Student: How does the starting antibody Fv sit on its target, urease subunit beta from Mycobacterium bovis?

Target: MIPGEIFYGSGDIEMNAAALSRLQMRIINAGDRPVQVGSHVHLPQANRALSFDRATAHGYRLDIPAATAVRFEPGIPQIVGLVPLGGRREVPGLTLNPPGRLDR

Starting design: VH: QVQLQQSGPRLVRPSQTLSLTCAISGDSISSNLLIWSWIRQSPSRGLEWLGRTSYRNTWKNDYAVSVKSRITVNPDTSRNQFTLQLNSVTPEDTALYYCARSGNPFLVDRIYGFDYWGQGTLVTVSS VL: QSALTQPASVSGSPGQSITISCTGTSSDPGLLQLVNWYQQHPDKAPKVLLYEASKRPSGVSSRFSGSKSGNTASLTISGLQAEDQADYHCSSDKNFKIWVFGGGTKLTVL

This is the structural model for those sequences.
């Protein structure tokens, strides 16, 4: 389930901490060159050529292993998972867009 | 139940502004899950998407290149409706005009396509 | 002169299967990524028949199926019935901002 205004109606979305932990989102690269987004990037700050709901993605990063990235080809939409920044504490290896663990 | 109800004049003189209204029931125009479009249909050009408005913290509009210099789509949250204004019309703007709803393309659990349509308004542009 | 090309007409007999094509241009690689199909009977608004190339909304018969390969999307209607006589439109968006429709296909059921 994607939190936010998923439910249709006049009422506000009912949310809990577990519902905020993960999202799915479709992203398209509206630019003319490939764009890579690493696991550590705060998603709303990703390259502006990427088109997606940046307001809903606030506070999120890609749900991918540390030391990895997603490549967005021009004009090709992709569905990605999102997790809150600080959600996962694991660092499975070196990132392509370094570095390191997020511990807190 | 979602319903889109169109209104507006059916005859417009060349060089004037074509103005149509789409009243929405069963949805909120300011839902960030939804996008509100105008589409027209003529025998010579078939279906032609004109433009849209959508709300995501602020209102955003996108317009077809062919009409971008002449078109405005305005939301009206107090009346839960949106309007089409097409300036400087010519007889080539004669068409059946529809308003339509689509889902947010960024969410995977919604149809990103026109799932609800207004009843259509045939607008003739002639002197 | 649409960026999406459909045949102007197709025909079939009751019980047969027919396929309607929708072809994009190779110069726009994002076109046809999220293809929709609409059915339109005379004097009525279009109705969404398929979305994301092959997904059916609730209430749409499984006789309607869709596929996409390369630069072509296809709508297949199996077990053709008289009420399938209508116009069929494909559409796609570009970069989640601009929509394009095909020229439409008139299906005649003989």
């Amino acid at each position: 389930m994607i939190p936010g205004e998923i439910f249709y109606g006049s009422g506000d979305i009912e949310m809990n901490a577990a519902a905020l932990s993960r999202l799915q989102m479709r992203i398209i690269n509206a630019g003319d060159r490939p764009v890579q987004v690493g696991s550590h990037v705060h998603l709303p700050q990703a390259n502006r050529a990427l088109s997606f709901d940046r307001a809903t993605a606030h506070g999120y990063r890609l749900d991918i292993p540390a030391a990895t990235a997603v490549r967005f080809e021009p004009g090709i939409p992709q569905i990605v998972g999102l997790v809150p920044l600080g959600g996962r504490r694991e660092v499975p290896g070196l990132t392509l867009n370094p570095p390191g663990r997020l511990d807190r | 139940q979602v319903q889109l109800q169109q209104s507006g004049p059916r005859l417009v003189r060349p060089s004037q502004t074509l103005s149509l209204t789409c009243a929405i029931s069963g949805d909120s125009i300011s839902s960030n899950l939804l996008i509100w479009s105008w589409i027209r249909q003529s025998p010579s050009r078939g279906l032609e998407w004109l433009g849209r408005t959508s709300y995501r913290n602020t209102w955003k509009n996108d317009y077809a290149v062919s009409v971008k210099s002449r078109i405005t789509v305005n939301p009206d949250t107090s009346r839960n409706q949106f309007t089409l204004q097409l300036n400087s019309v010519t007889p080539e703007d004669t068409a059946l005009y529809y308003c339509a709803r689509s889902g947010n393309p960024f969410l995977v659990d919604r149809i990103y396509g026109f799932d609800y349509w207004g009843q259509g308004t045939l607008v003739t542009v002639s002197s | 002169q649409s960026a999406l090309t459909q045949p102007a007409s197709v025909s079939g007999s009751p019980g047969q299967s027919i396929t309607i094509s929708c072809t994009g241009t190779s110069s726009d690689p994002g076109l046809l990524q999220l293809v929709n199909w609409y059915q339109q009977h005379p004097d009525k608004a279009p109705k969404v028949l398929l979305y994301e190339a092959s997904k059916r909304p609730s209430g749409v018969s499984s006789r309607f199926s869709g596929s996409k390969s390369g630069n072509t999307a296809s709508l297949t209607i199996s077990g053709l019935q008289a009420e399938d006589q209508a116009d069929y439109h494909c559409s796609s968006d570009k970069n989640f901002k601009i929509w394009v429709f095909g020229g439409g296909t008139k299906l005649t059921v003989l």

Tutor: Every structure and binding effect described here is computed, not measured. Numbering runs sequentially along each chain.

Both chains gather around target Arg26, on a strand. In CDR-H3, heavy Pro105 and Phe106 hydrogen-bond to it through their backbones. Heavy Phe106 also rests against target Ser51, Phe52 and Asp53, and heavy Val108 against target Ile79. Light Glu52 forms a salt bridge with target Arg26, while light Leu34 and Phe96 lie alongside that arginine. On the target's loops, light Phe96 meets Ile28 and Pro77, light Gln33 meets Ile76 and Pro77, and light Asn95 meets Ala30. This design is our first baseline.

Student: What comes of round 1, heavy p.Asn32Arg + heavy p.Asn57Met?

Tutor: Predicted affinity falls. In the baseline, heavy Asn32 in CDR-H1 has no lasting contact, and heavy Asn57 in CDR-H2 only grazes target Ala55. With the two longer side chains, the antibody cannot be placed reliably. Those sparse contacts do not explain the loss, and neither substitution is kept.

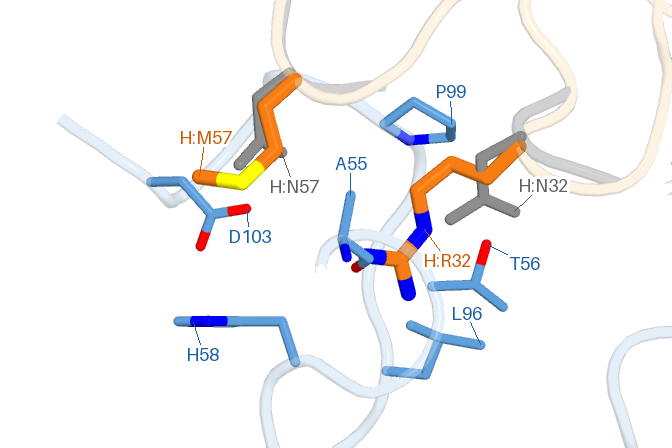
Heavy p.Asn32Arg + heavy p.Asn57Met, with old side chains gray, new ones orange, and target residues including Ala55, Thr56 and His58 blue. Only one of the repeated predictions is pictured each time, with dashes for its possible hydrogen bonds; the text counts only contacts that most of the models share.

Student: And round 2, light p.Glu52Leu?

Tutor: It is a poorer predicted binder, so glutamate stays. This CDR-L2 residue pairs its negative charge with target Arg26. Leucine cannot form that salt bridge, which plausibly explains why the pose becomes uncertain.

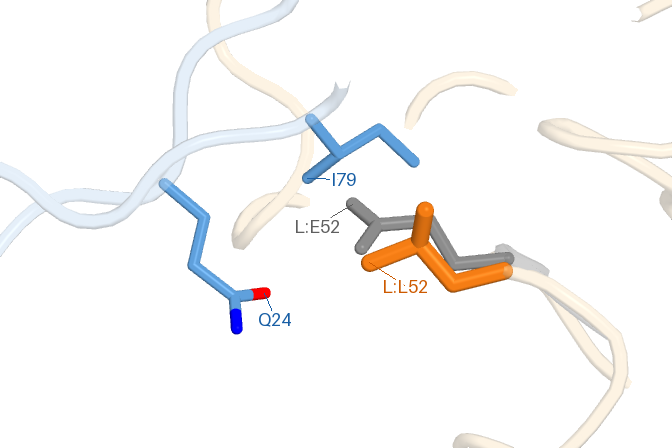
Light p.Glu52Leu, shown with target Gln24 and Ile79.

Student: Round 3 combines heavy p.Val108Asp + light p.Glu52Tyr. How does it fare?

Tutor: It underperforms badly in silico and is dropped. Aspartate puts a charge where heavy Val108 meets the nonpolar target Ile79, and tyrosine removes the charged partner of target Arg26. No dependable pose emerges. Either change could hurt, but their shares cannot be separated.

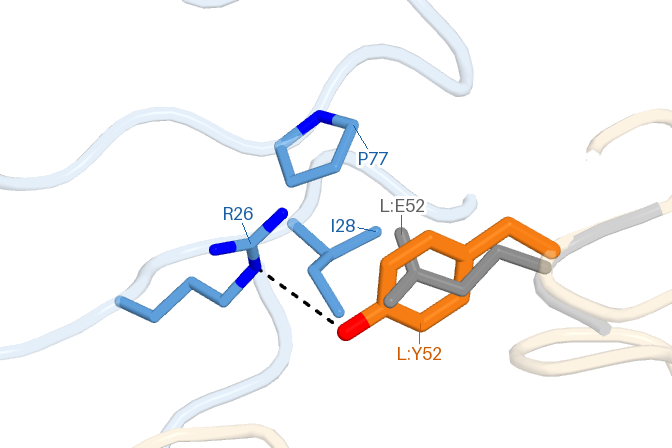
Light p.Glu52Tyr, shown with target Arg26, Ile28 and Pro77.

Student: What about light p.Ala53Val in round 4?

Tutor: Predicted affinity rises slightly, and light Val53 joins the baseline. Neither alanine nor the bulkier valine keeps contact with the target at this CDR-L2 position. The pose shifts, so an indirect effect beside light Glu52 is possible, though the contacts offer no explanation.

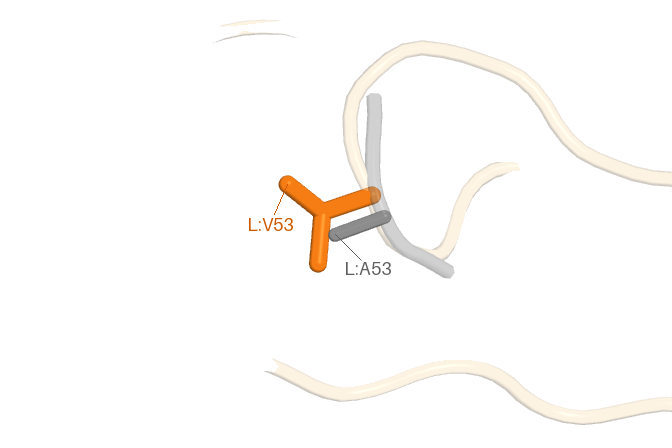
Light p.Ala53Val, with no target residue near enough to draw.

Student: Round 5 is light p.Gly30Leu. What happens?

Tutor: The modelled interface deteriorates, so glycine remains. Light Gly30 in CDR-L1 just brushes target Gly75, and the leucine variant has no trustworthy placement. The loop may need glycine's small size or its backbone freedom.

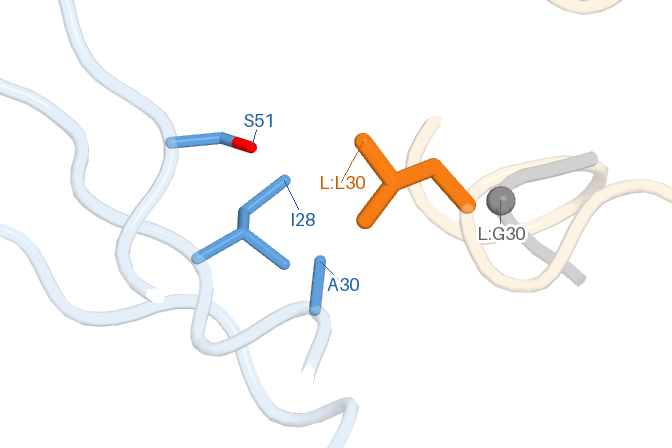
Light p.Gly30Leu, shown with target Ile28, Ala30 and Ser51.

Student: And heavy p.Tyr55Leu + light p.Val53Ala in round 6?

Tutor: Predicted affinity is about the same, and the baseline keeps heavy Tyr55 and light Val53. Neither heavy position 55, in CDR-H2, nor light position 53 holds the target before or after. Elsewhere, heavy Val108 trades target Gln24 for Ile6 and Arg26, and light Lys55 no longer sits near the like charge of target Arg26. These rearrangements bring no clear net benefit.

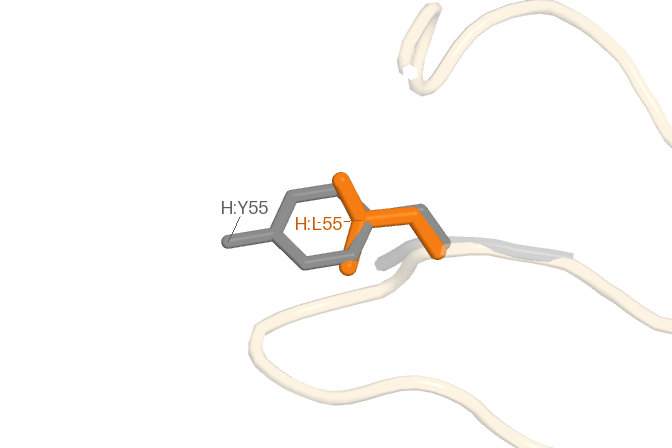
Heavy p.Tyr55Leu, with no target residue within drawing range.

Student: What does light p.Leu34Tyr do in round 7?

Tutor: It gives a far poorer predicted binder and is discarded. Light Leu34 in CDR-L1 nestles against target Arg26 and Pro77, whereas the tyrosine variant finds no convincing pose. A larger, rigid ring with a polar tip probably fits this space badly.

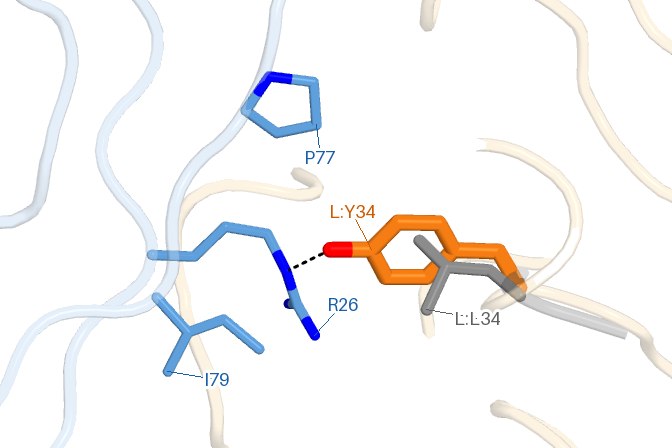
Light p.Leu34Tyr, shown with target Arg26, Pro77 and Ile79.

Student: Round 8 brings heavy p.Val108Pro + light p.Asn95Leu. What is the result?

Tutor: The modelled interface improves, and both enter the baseline. Heavy Pro108 keeps valine's contacts with target Gln24 and Ile79, and its ring may stiffen CDR-H3. In CDR-L3, light Leu95 retains asparagine's contact with target Ala30 and adds target Ile28. Leucine seems a natural match for that nonpolar pair, but this round alone cannot assign the credit.

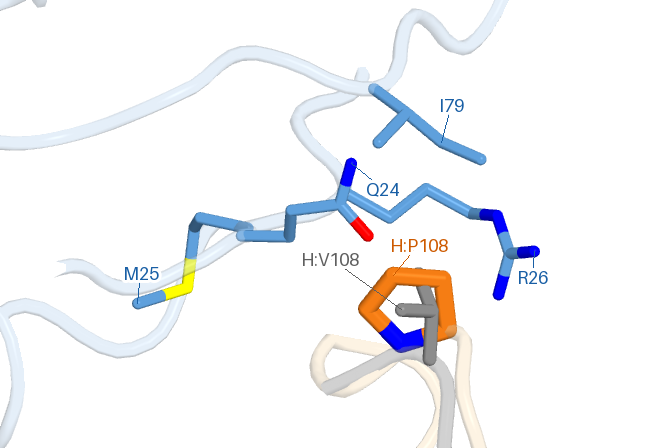
Heavy p.Val108Pro, shown with target Gln24, Met25, Arg26 and Ile79.

Student: How about round 9, heavy p.Asn32Arg + heavy p.Arg110Lys?

Tutor: It roughly ties in silico, so the baseline stands. Unlike asparagine, heavy Arg32 reaches the target, making a salt bridge with Asp53 and a hydrogen bond to Thr56. However, heavy Arg56 loses its own packing and salt bridge with target Asp53, so one arginine appears simply to replace another. Heavy position 110 in CDR-H3 has no stable contact either way.

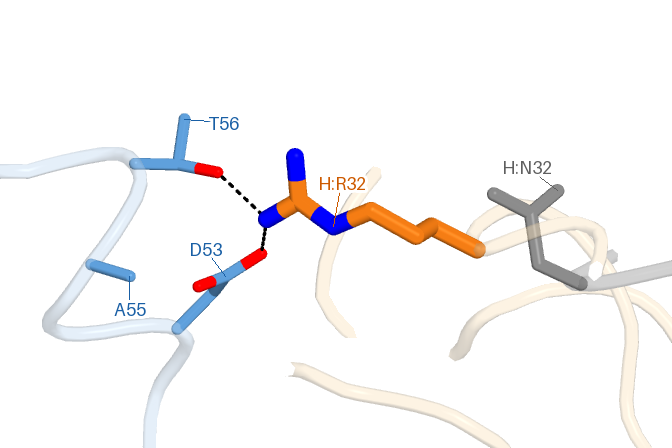
Heavy p.Asn32Arg, shown with target Asp53, Ala55 and Thr56.

Student: And heavy p.Phe106Asp in round 10?

Tutor: Predicted affinity falls steeply, and phenylalanine stays. Heavy Phe106 covers target Ser51, Phe52 and Asp53 while its backbone bonds to that of target Arg26. The aspartate loses all of this and merely skims target Pro77 and Ile79 in a different pose. It lacks the ring's broad surface, and target Asp53 may also repel it.

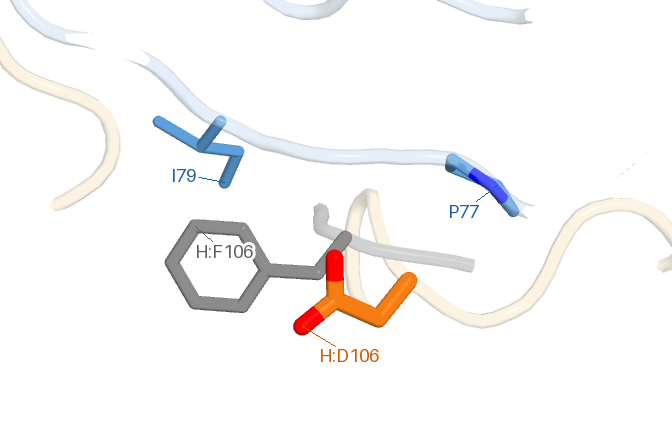
Heavy p.Phe106Asp, shown with target Pro77 and Ile79.

Student: Round 11 is heavy p.Gly113Ala + light p.Phe96Leu. How does that compare?

Tutor: It is a far better predicted binder and becomes the baseline. Light Leu96 holds on to target Arg26 and Ile28 but gives up phenylalanine's contact with target Pro77. Heavy position 113 in CDR-H3 has no persistent contact as glycine or alanine. Meanwhile, heavy Pro108 gains target Met25, and heavy Arg56 loses its salt bridge to target Asp53. The smaller leucine may let the antibody settle against the strand, and alanine may steady the loop, but the two arrive together.

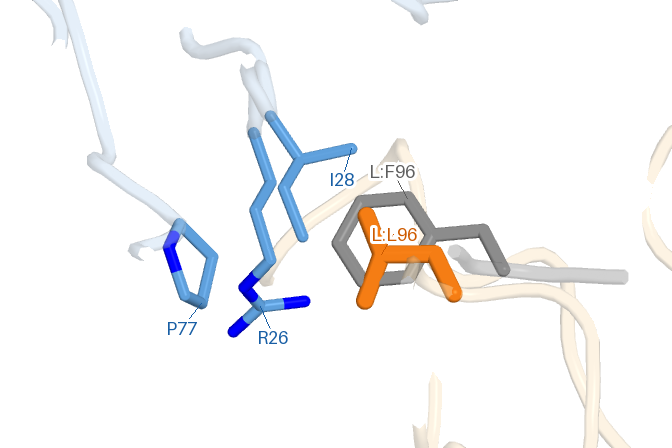
Light p.Phe96Leu, shown with target Arg26, Ile28 and Pro77.

Student: What follows from light p.Leu95Asn + light p.Leu96Phe in round 12?

Tutor: The modelled interface deteriorates sharply, so both leucines are retained. Together they cover target Arg26, Ile28 and Ala30, and without them the pose is unresolved. The starting design does dock with asparagine and phenylalanine here, so their effect seems to depend on the substitutions made since.

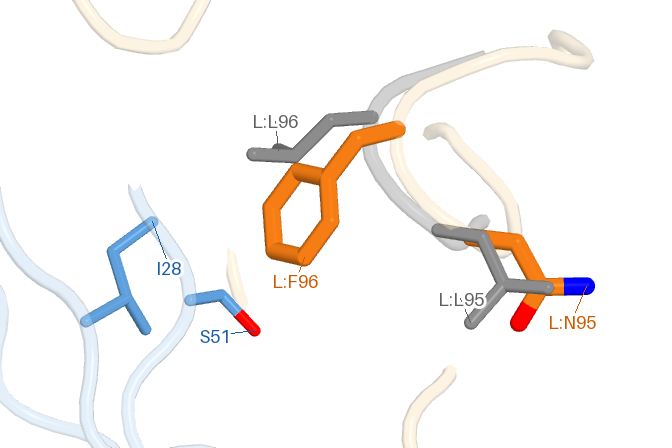
Light p.Leu95Asn + light p.Leu96Phe, shown with target Ile28 and Ser51.

Student: And round 13, heavy p.Phe106Gln + light p.Gln33Leu?

Tutor: This pair greatly underperforms in silico and is set aside. It removes the heavy-chain ring lying on target Ser51, Phe52 and Asp53, along with the CDR-L1 glutamine against target Ile76 and Pro77. No reliable arrangement remains. Losing the ring is a likely cause given round 10, though the light substitution may contribute.

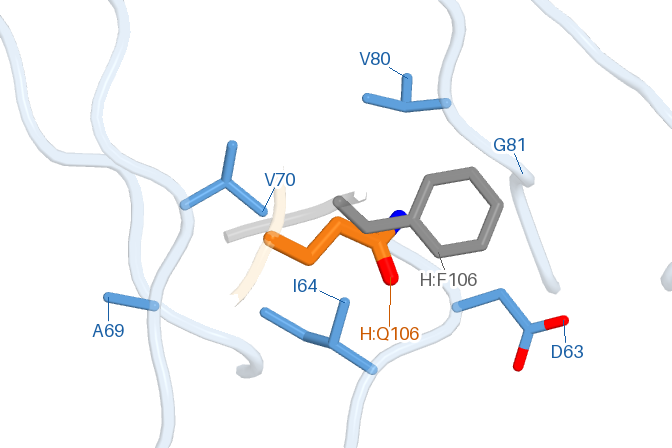
Heavy p.Phe106Gln, shown with target residues including Asp63, Ile64 and Val70.

Student: Round 14 tries light p.Leu96Phe alone. What does it show?

Tutor: Predicted affinity falls, and light Leu96 stays. Phenylalanine keeps target Arg26 and Ile28 and regains Pro77. Heavy Arg56 also gains a salt bridge to target Asp53 and a hydrogen bond to target Thr56, and heavy Lys60 meets target Asp103. Added contacts therefore need not mean a better design, and they do not explain this result.

This round isolates a benefit of leucine at light position 96, perhaps from its shape. The loss is milder than in round 12, suggesting that light Leu95 helps too.

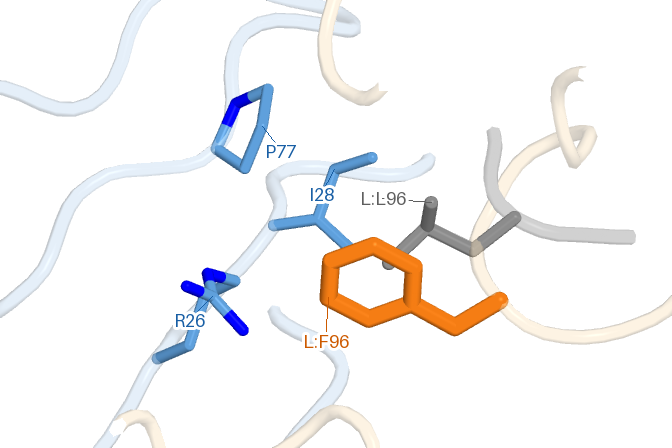
Light p.Leu96Phe, shown with target Arg26, Ile28 and Pro77.

Student: What of heavy p.Phe106Asp + heavy p.Leu107Ser in round 15?

Tutor: The result is a much poorer predicted binder, and neither is adopted. Heavy Leu107 has no regular target contact, whereas heavy Phe106 engages both the Arg26 backbone and the Ser51 to Asp53 stretch of the target. The variant cannot be positioned with confidence. Aspartate alone is very costly in round 10, and serine next door evidently does not rescue it.

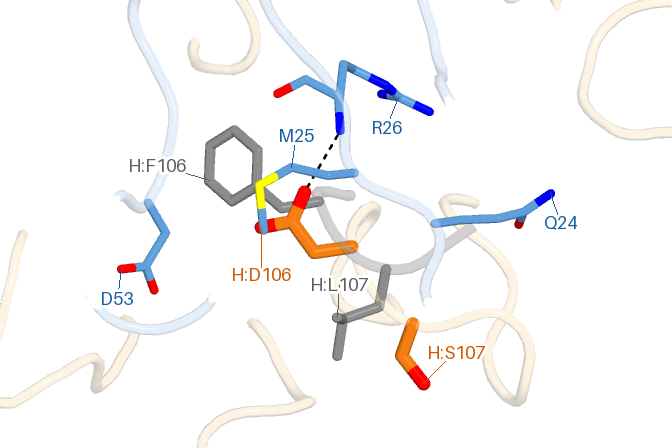
Heavy p.Phe106Asp + heavy p.Leu107Ser, shown with target Gln24, Met25, Arg26 and Asp53.

Student: And heavy p.Asn57Gly in round 16?

Tutor: Predicted affinity hardly moves, and the baseline keeps asparagine. Both residues make only glancing contact with target Ala55, so this side chain appears to add little.

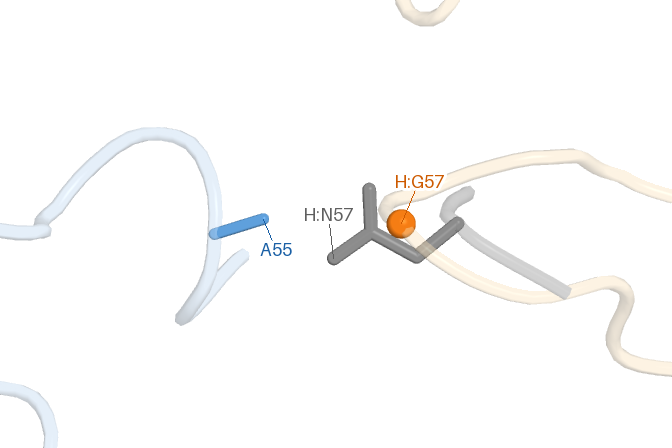
Heavy p.Asn57Gly, shown with target Ala55.

Student: Which design comes out best overall?

Tutor: The baseline from round 11, a far better predicted binder than the start, with a confidently modelled interface. It carries heavy p.Val108Pro + heavy p.Gly113Ala + light p.Ala53Val + light p.Asn95Leu + light p.Phe96Leu.

Final design: VH: QVQLQQSGPRLVRPSQTLSLTCAISGDSISSNLLIWSWIRQSPSRGLEWLGRTSYRNTWKNDYAVSVKSRITVNPDTSRNQFTLQLNSVTPEDTALYYCARSGNPFLPDRIYAFDYWGQGTLVTVSS VL: QSALTQPASVSGSPGQSITISCTGTSSDPGLLQLVNWYQQHPDKAPKVLLYEVSKRPSGVSSRFSGSKSGNTASLTISGLQAEDQADYHCSSDKLLKIWVFGGGTKLTVL

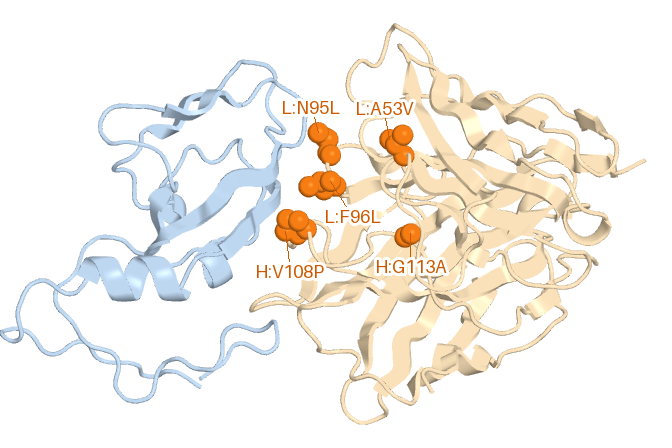
The whole final complex, with the target pale blue, the binder pale orange, and side chains that differ from the start as orange spheres.

Student: So what does this target want from a binder?

Tutor: The predictions favor surrounding target Arg26 with backbone hydrogen bonds from heavy Pro105 and Phe106, a negative charge at light position 52, and leucines at light positions 34 and 96. They also favor an aromatic ring at heavy position 106, over target Ser51 to Asp53.

Around that core, modest nonpolar side chains do well: light Leu95 against target Ile28 and Ala30, and heavy Pro108 against target Gln24, Met25 and Ile79. The individual worth of heavy Pro108 and Ala113 remains untested. At the edges, light Gln33 rests on target Ile76 and Pro77, and heavy Arg56 on target Asp53, where a second arginine brings no evident gain.

The predictions argue against replacing heavy Phe106 with a polar or acidic residue, removing the charge of light Glu52, putting leucine in place of light Gly30, and enlarging light Leu34 or Leu96 to an aromatic ring.